# Fitting a nanobody to a strand ringed with glutamates

An exposed β-strand offers a binder backbone hydrogen bonds, but reaching them means dealing with everything around it. At this site on an endonuclease from Thermococcaceae, the surroundings mix hydrophobic side chains, which favor burial, with glutamates, which are costly to take out of water without a polar partner.

The target sequence: MKVKTLTRELVTLATDLGLEAVPEYRTGDGTRIDVAVLKDGEKLLAIELENSYKWIRQRIVYNIVKASRAGFPELWIVYPFQAPSLGWIEEYAEELDVSISILKPEELKRALACF

The starting nanobody: QVQLVESGGGPVEAGGSLRLSCAASGRLPSGGVRAWFRQAPGKEREFLSVLDAVSDSTSIADSVKGRFTMSRDPAKITVYLQMNGLKPEDTAVYYCAARRGYMSGYNYGEEDFYDWGQGTQVTVSS

Backbone model:
Amino acid sequence: MKVKTLTRELVTLATDLGLEAVPEYRTGDGTRIDVAVLKDGEKLLAIELENSYKWIRQRIVYNIVKASRAGFPELWIVYPFQAPSLGWIEEYAEELDVSISILKPEELKRALACF
Amino acid sequence: QVQLVESGGGPVEAGGSLRLSCAASGRLPSGGVRAWFRQAPGKEREFLSVLDAVSDSTSIADSVKGRFTMSRDPAKITVYLQMNGLKPEDTAVYYCAARRGYMSGYNYGEEDFYDWGQGTQVTVSS
């Protein structure tokens, strides 16, 4: 997955859609979201680009907590490998008021265009 | 919570057609997934079709492939199930379902959907 290229494409597409995409978004508690999507200051979507299969379920749990604490209601995990079964992790995201999706990199631009 | 309301069911003669609608009240996340199921009397609920909101792609169960088609309106609020060539064995309560998140390459089952409509009855007479 070409993270820098994809990030630039996201920023361009978000701008064309009237959205603000902020790469390397710094949260109030000192963590960082790979790309945050906002509109008129409203936090809409956190995007995390996960380029490794190692510890993916644990990293997804961390990303859910990070998105929740930062006030994002929706989280996309961009993941080039076979999506793991989430099980209890999806229920946990729901408890934290975060809707989670797992996308392949090639689906991301279309997904944002439909946002 | 998303509230789903099915409509368009009713009696129809064998060989006929019906178009079911499923309206959502409330906003689904952009990664949401919509599906159709049915349940005939005395049988378990059967998967029919799924549409993922990310790509607008659809999947249809083999049992109804070629006869049923799932689609969505441009506003993304309503999904449809077009049913052609109806047979008495298609008699069932038809359910619309939704889940909040999309999972690429995943084969969804009944347990993967969290929001369900009350269902609409389809009765196919011979």

Every structure and binding effect here is computed, with nothing measured. Numbering runs sequentially along each chain, and residues belong to the nanobody unless marked as the target's.

At the start, Tyr102 and Ser104 in the CDR3 loop pair with the backbone of target Ile102, while Arg99 and Arg100 form salt bridges with target Glu90 and Glu94. CDR1 meets target Glu74, and CDR2 rests against a helix. Each variant is built on, and compared with, the best design so far, called the reference.

## 1. Tyr102 to Leu

Against the reference, Tyr102 to Leu likely loses on binding. Leucine keeps the backbone bonds and touches target Leu103, but cannot hydrogen-bond to target Glu107. CDR1 also loses backbone bonds to target Glu74, so the cost may extend beyond the edited site.

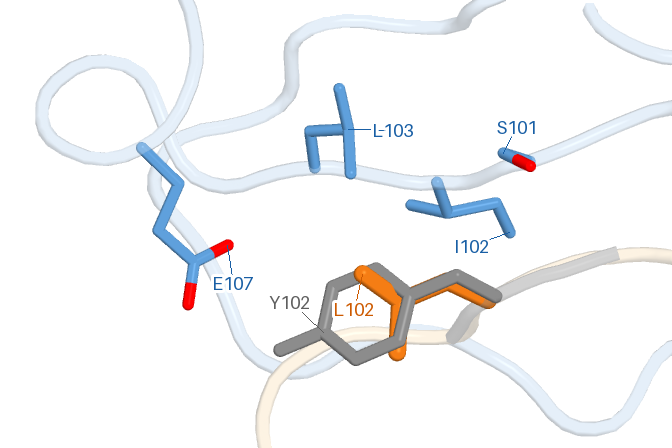
Tyr102 (gray) to Leu (orange), with target Ser101, Ile102, Leu103 and Glu107 in blue. Throughout, dashed lines are the polar contacts of just the one model drawn; the discussion ignores those that don't recur across predictions.

## 2. Ala53 to Asp, Ser55 to Asp, Gly101 to Glu

With Ala53 and Ser55 to Asp in CDR2 and Gly101 to Glu in CDR3, the target is predicted to find a far looser partner. No reliable bound structure emerges. Adding acids near an acidic surface plausibly causes repulsion, though no single edit can be blamed.

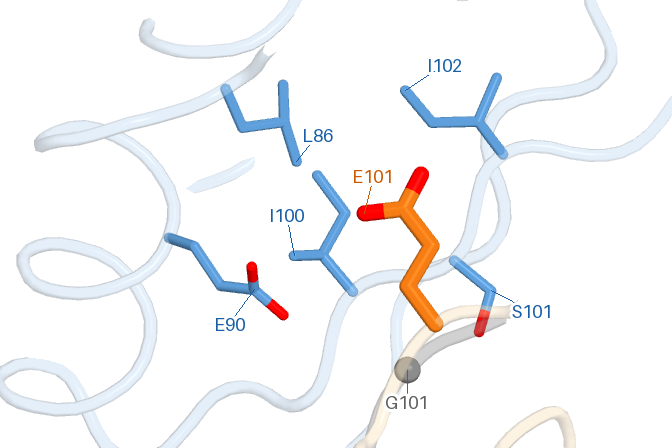
Gly101 to Glu, overlaid on the reference pose near target Glu90 and Ile100.

## 3. Ser55 to Pro, Arg99 to Trp, Tyr102 to Trp

Ser55 to Pro with Arg99 and Tyr102 to Trp flags a large predicted affinity loss. The nanobody cannot be placed with confidence. Tryptophan cannot replace the salt bridge to target Glu90, but added bulk or the proline could also matter.

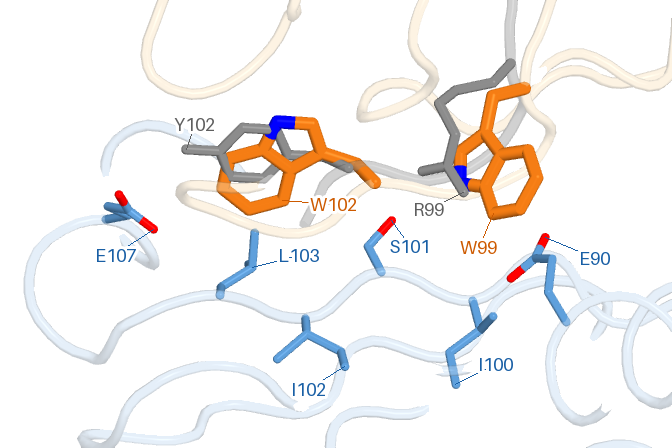
Arg99 and Tyr102 to Trp, with target Glu90 and Glu107.

## 4. Tyr102 to Arg

Tyr102 to Arg likely loses heavily to the reference. Arginine keeps the backbone bonds and even forms a salt bridge with target Glu107, yet CDR1 gives up contacts with target Glu74 and Phe115. Matching the charge appears insufficient here.

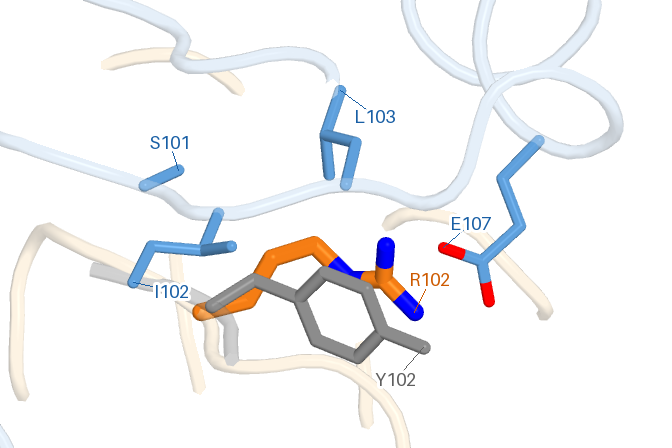
Tyr102 to Arg beside target Leu103 and Glu107.

## 5. Pro29 to Ser

Given Pro29 to Ser, the target is expected to find an essentially unchanged partner. This CDR1 proline rests on target Glu74 and Ser99, which serine only grazes. New packing of Val54 against target Glu107 may compensate. The reference keeps proline.

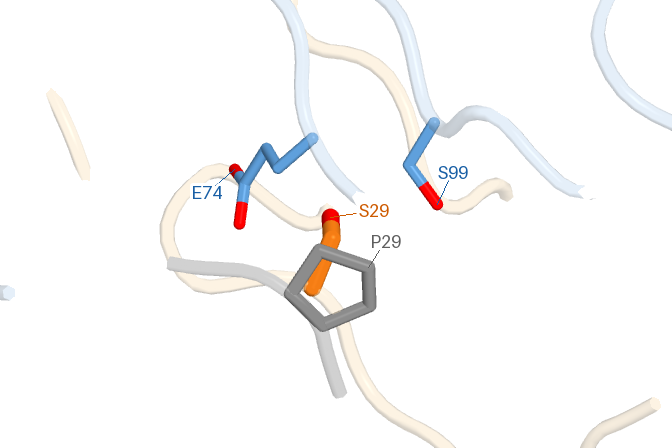
Pro29 to Ser beside target Glu74 and Ser99.

## 6. Ser30 to Ala

Ser30 to Ala flags a predicted affinity gain and becomes the reference. The side-chain hydrogen bond to target Glu74 disappears, while the backbone bond and the contact with target Phe115 remain. Perhaps the hydroxyl never repays the cost of leaving water, and a methyl better suits the aromatic neighbor.

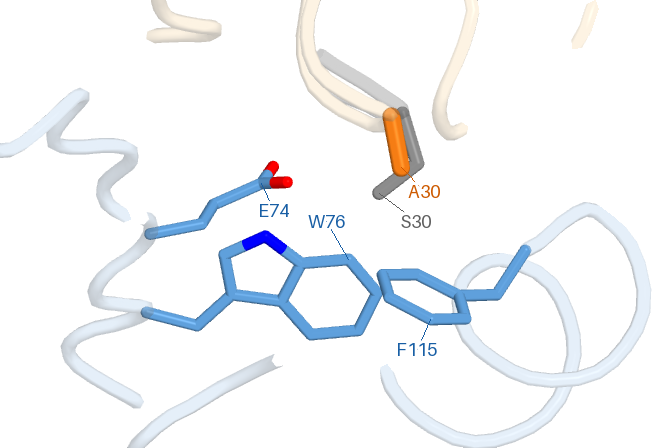
Ser30 to Ala among target Glu74, Trp76 and Phe115.

## 7. Ser55 to Leu, Met103 to Ile, Tyr106 to Arg

Together, Ser55 to Leu, Met103 to Ile and Tyr106 to Arg likely tie on binding, and the reference stands. Leu55 engages target Glu107 and Arg110, and Arg106 bridges to target Glu90 where tyrosine had no steady partner. Ile103 keeps target Ile102 but loses methionine's reach to target Leu86. Gains and losses may cancel.

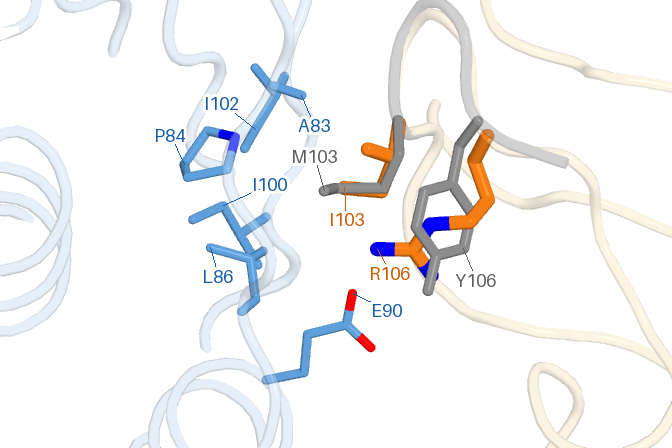
Met103 to Ile and Tyr106 to Arg, with target Leu86, Glu90 and Ile102.

## 8. Asp56 to Gln, Gly101 to Ala, Tyr102 to Asn

Asp56 to Gln, Gly101 to Ala and Tyr102 to Asn are predicted to make a much looser partner. Gln56 reaches target Cys114 and Ala101 meets target Glu90. Asn102 still pairs with the strand but loses target Glu107, and Ala30 loses its bond to target Glu74. The edits' separate effects are unresolved.

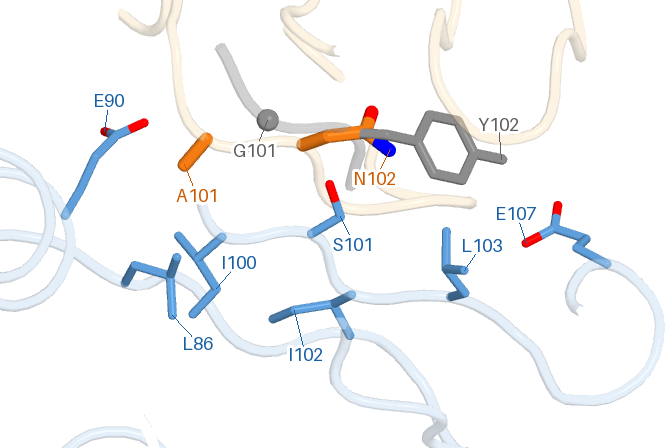
Gly101 to Ala and Tyr102 to Asn, with target Glu90, Ile102 and Glu107.

## 9. Pro29 to Lys

Pro29 to Lys flags a predicted affinity loss. Lysine finds no steady partner, even with target Glu74 nearby, and Ala30 and Gly31 lose their backbone bonds to that glutamate. Since serine is tolerated here, the trouble seems to be lysine disturbing the loop more than the absence of proline.

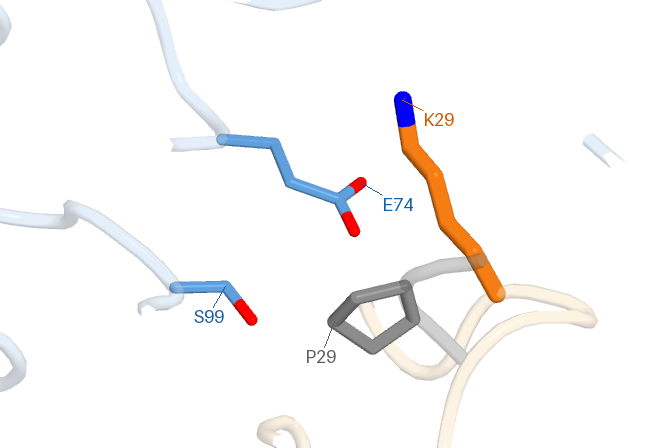
Pro29 to Lys near target Glu74 and Ser99.

## 10. Tyr102 to Trp, Tyr106 to Arg

Against the reference, Tyr102 to Trp with Tyr106 to Arg likely loses on binding. Arg106 again pairs with target Glu90. Tryptophan lies against target Leu103 and Glu107 but drops tyrosine's hydrogen bond, a change that may outweigh the new salt bridge.

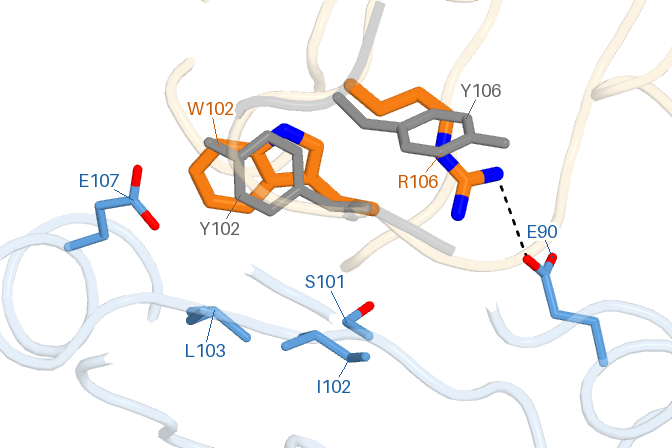
Tyr102 to Trp and Tyr106 to Arg, with target Glu90 and Glu107.

## 11. Met103 to Ile, Tyr106 to Arg, Tyr114 to Lys

With Met103 to Ile, Tyr106 to Arg and Tyr114 to Lys, the target is expected to find a tighter partner, and all three carry forward. Ile103 sits on target Ser101 and Ile102, Arg106 bridges to target Glu90, and Arg27 picks up target Glu74 and Phe115.

Variant 7 shares two of these edits and only ties, which points to adding Lys114 or omitting Leu55. The lysine merely brushes target Glu94, so any benefit from it may be longer-range attraction.

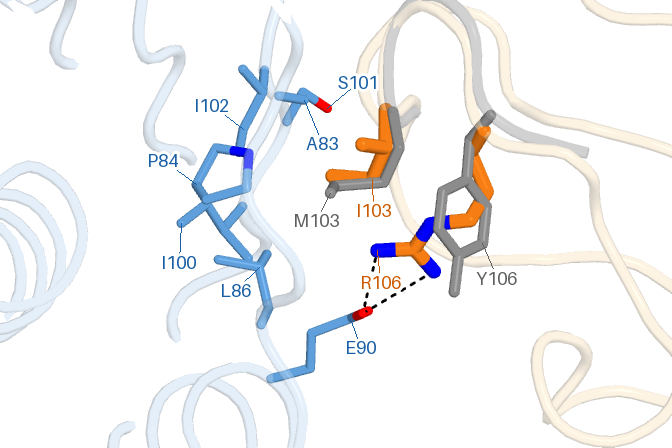
Met103 to Ile and Tyr106 to Arg, with target Glu90, Ser101 and Ile102.

## 12. Ala30 to Ile, Tyr102 to Asn

Ala30 to Ile with Tyr102 to Asn flags a predicted affinity loss. Position 30 trades target Trp76 for target Cys114 and Phe115, while Arg27 leaves target Glu74. Asparagine keeps the backbone bonds but sheds tyrosine's contacts with target Leu103 and Glu107. Either edit could be responsible.

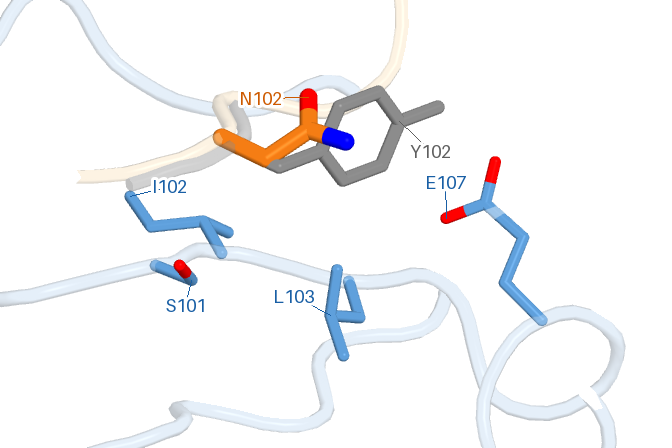
Tyr102 to Asn beside target Leu103 and Glu107.

## 13. Ala53 to Pro, Asp112 to Tyr, Lys114 to Tyr

Ala53 to Pro with Asp112 and Lys114 to Tyr likely loses by a wide margin. Pro53 only skims target Cys114, Tyr112 has no lasting contact, and Tyr114 settles on target Glu90. Arg27's lost hold on target Glu74 and Phe115 may contribute, but the local contacts do not explain so large a drop.

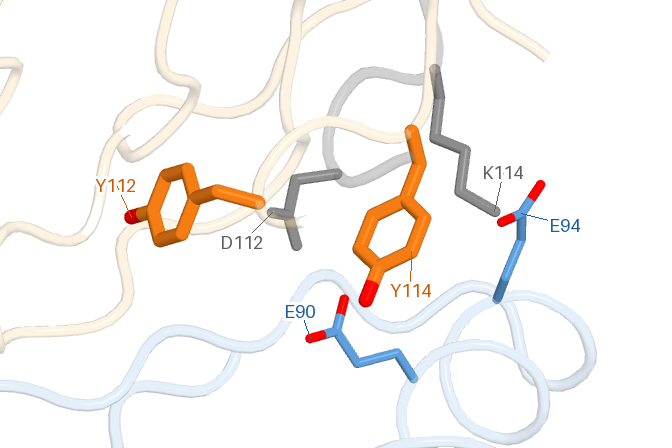
Asp112 and Lys114 to Tyr, with target Glu90 and Glu94.

## 14. Ala53 to Pro, Ser55 to Leu

Ala53 to Pro and Ser55 to Leu are predicted to make a tighter partner, and both join the reference. Where serine hardly reached target Arg110, Leu55 makes a backbone hydrogen bond. Proline may steady CDR2, though neither edit is tested alone. Its presence here suggests that variant 13 suffers from its tyrosine edits.

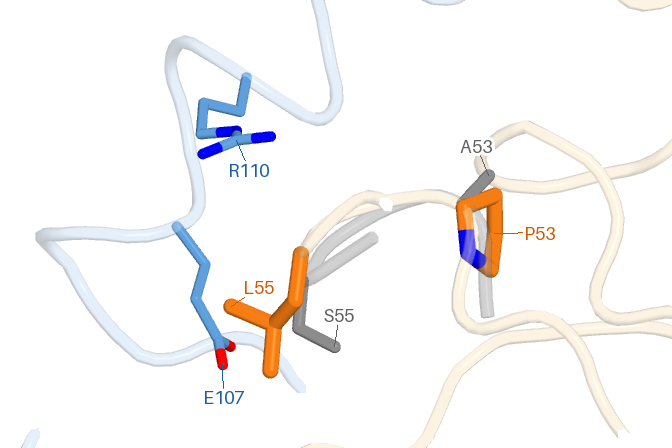
Ala53 to Pro and Ser55 to Leu, with target Glu107 and Arg110.

## 15. Arg100 to Leu, Tyr102 to Leu

Changing Arg100 and Tyr102 to Leu flags a large predicted affinity loss. Leu102 keeps tyrosine's current contacts and Leu100 rests on target Ser99, but Ala30 lets go of target Glu74 and Trp76. Arg100 only grazes target Glu94 in the reference, yet its charge may still count.

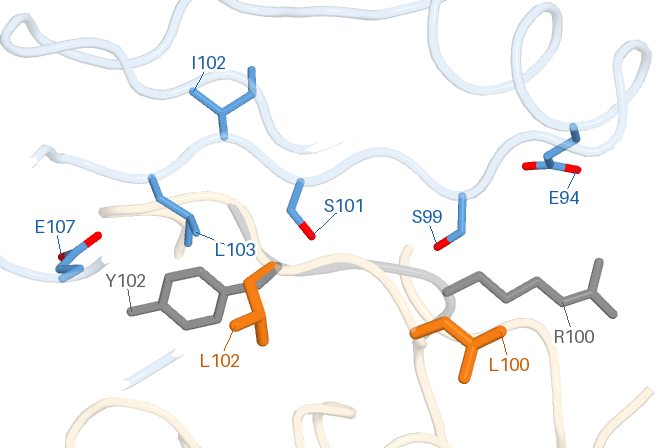
Arg100 and Tyr102 to Leu, with target Glu94, Ser99 and Leu103.

## 16. Tyr102 to Trp

On its own, Tyr102 to Trp likely loses heavily on binding. The backbone bonds and contact with target Leu103 survive, and the ring meets target Glu107 while Val54 loses touch with it. Crowding is possible, but these small changes do not account for the size of the loss.

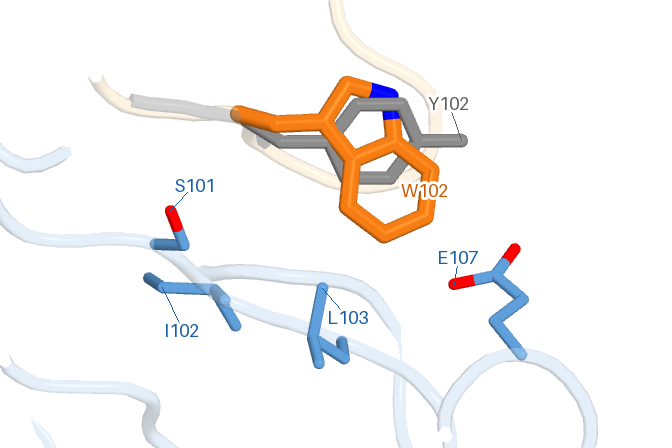
Tyr102 to Trp beside target Leu103 and Glu107.

## 17. Val54 to Ala, Ser104 to Lys

With Val54 to Ala and Ser104 to Lys, the target is expected to find a far looser partner. Alanine loses valine's contacts with target Glu107, Arg110 and Ala111. Lysine loses serine's hydrogen bonds to target Ile102 and Glu107, and the nanobody shifts. Both footholds go at once, so their shares are unknown.

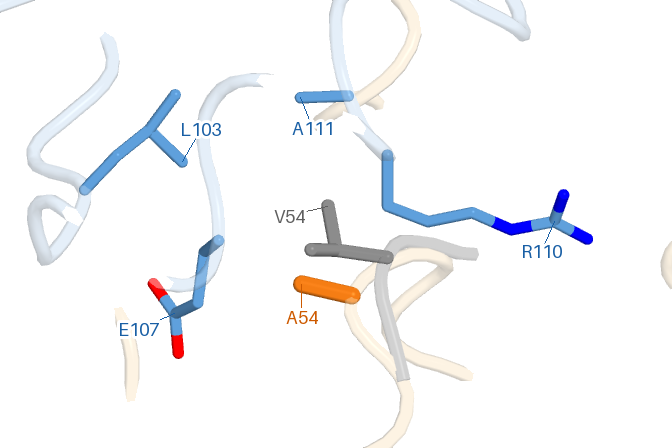
Val54 to Ala, with target Glu107, Arg110 and Ala111.

## What this target wants

Variant 14 is the best overall, with predicted binding far better than the start. It carries Ser30 to Ala, Ala53 to Pro, Ser55 to Leu, Met103 to Ile, Tyr106 to Arg and Tyr114 to Lys.

Its sequence: QVQLVESGGGPVEAGGSLRLSCAASGRLPAGGVRAWFRQAPGKEREFLSVLDPVLDSTSIADSVKGRFTMSRDPAKITVYLQMNGLKPEDTAVYYCAARRGYISGRNYGEEDFKDWGQGTQVTVSS

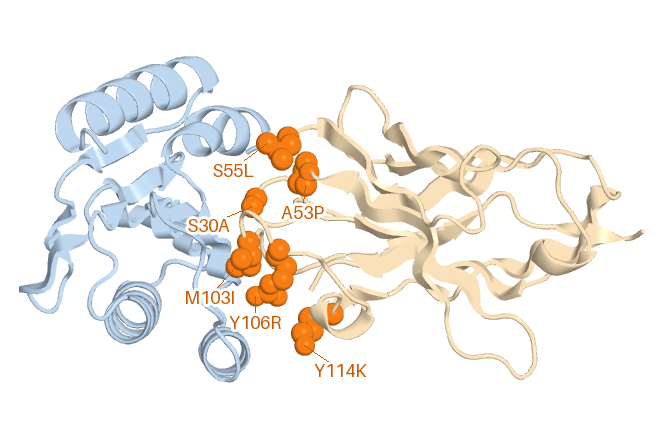
The final complex, with the target pale blue, the nanobody pale orange and changed side chains as orange spheres.

The predictions favor a CDR3 that pairs with the target strand through Tyr102 and Ser104, with a hydrophobic residue between them. Around that core they favor positive charge facing the glutamates: Arg99 and Arg106 at target Glu90, Arg27 at target Glu74, and perhaps Arg100 and Lys114 near target Glu94. On the flanks, they favor a small nonpolar Ala30 and the hydrophobic run of Pro53, Val54 and Leu55 along the target helix.

They disfavor replacing Tyr102: leucine, arginine and tryptophan each lose alone, and asparagine loses in combination, although no single contact explains the preference. Lysine at 29 is also disfavored. On the weaker evidence of combined edits, so are adding acids at 53, 55 and 101, and shrinking Val54 while lengthening Ser104.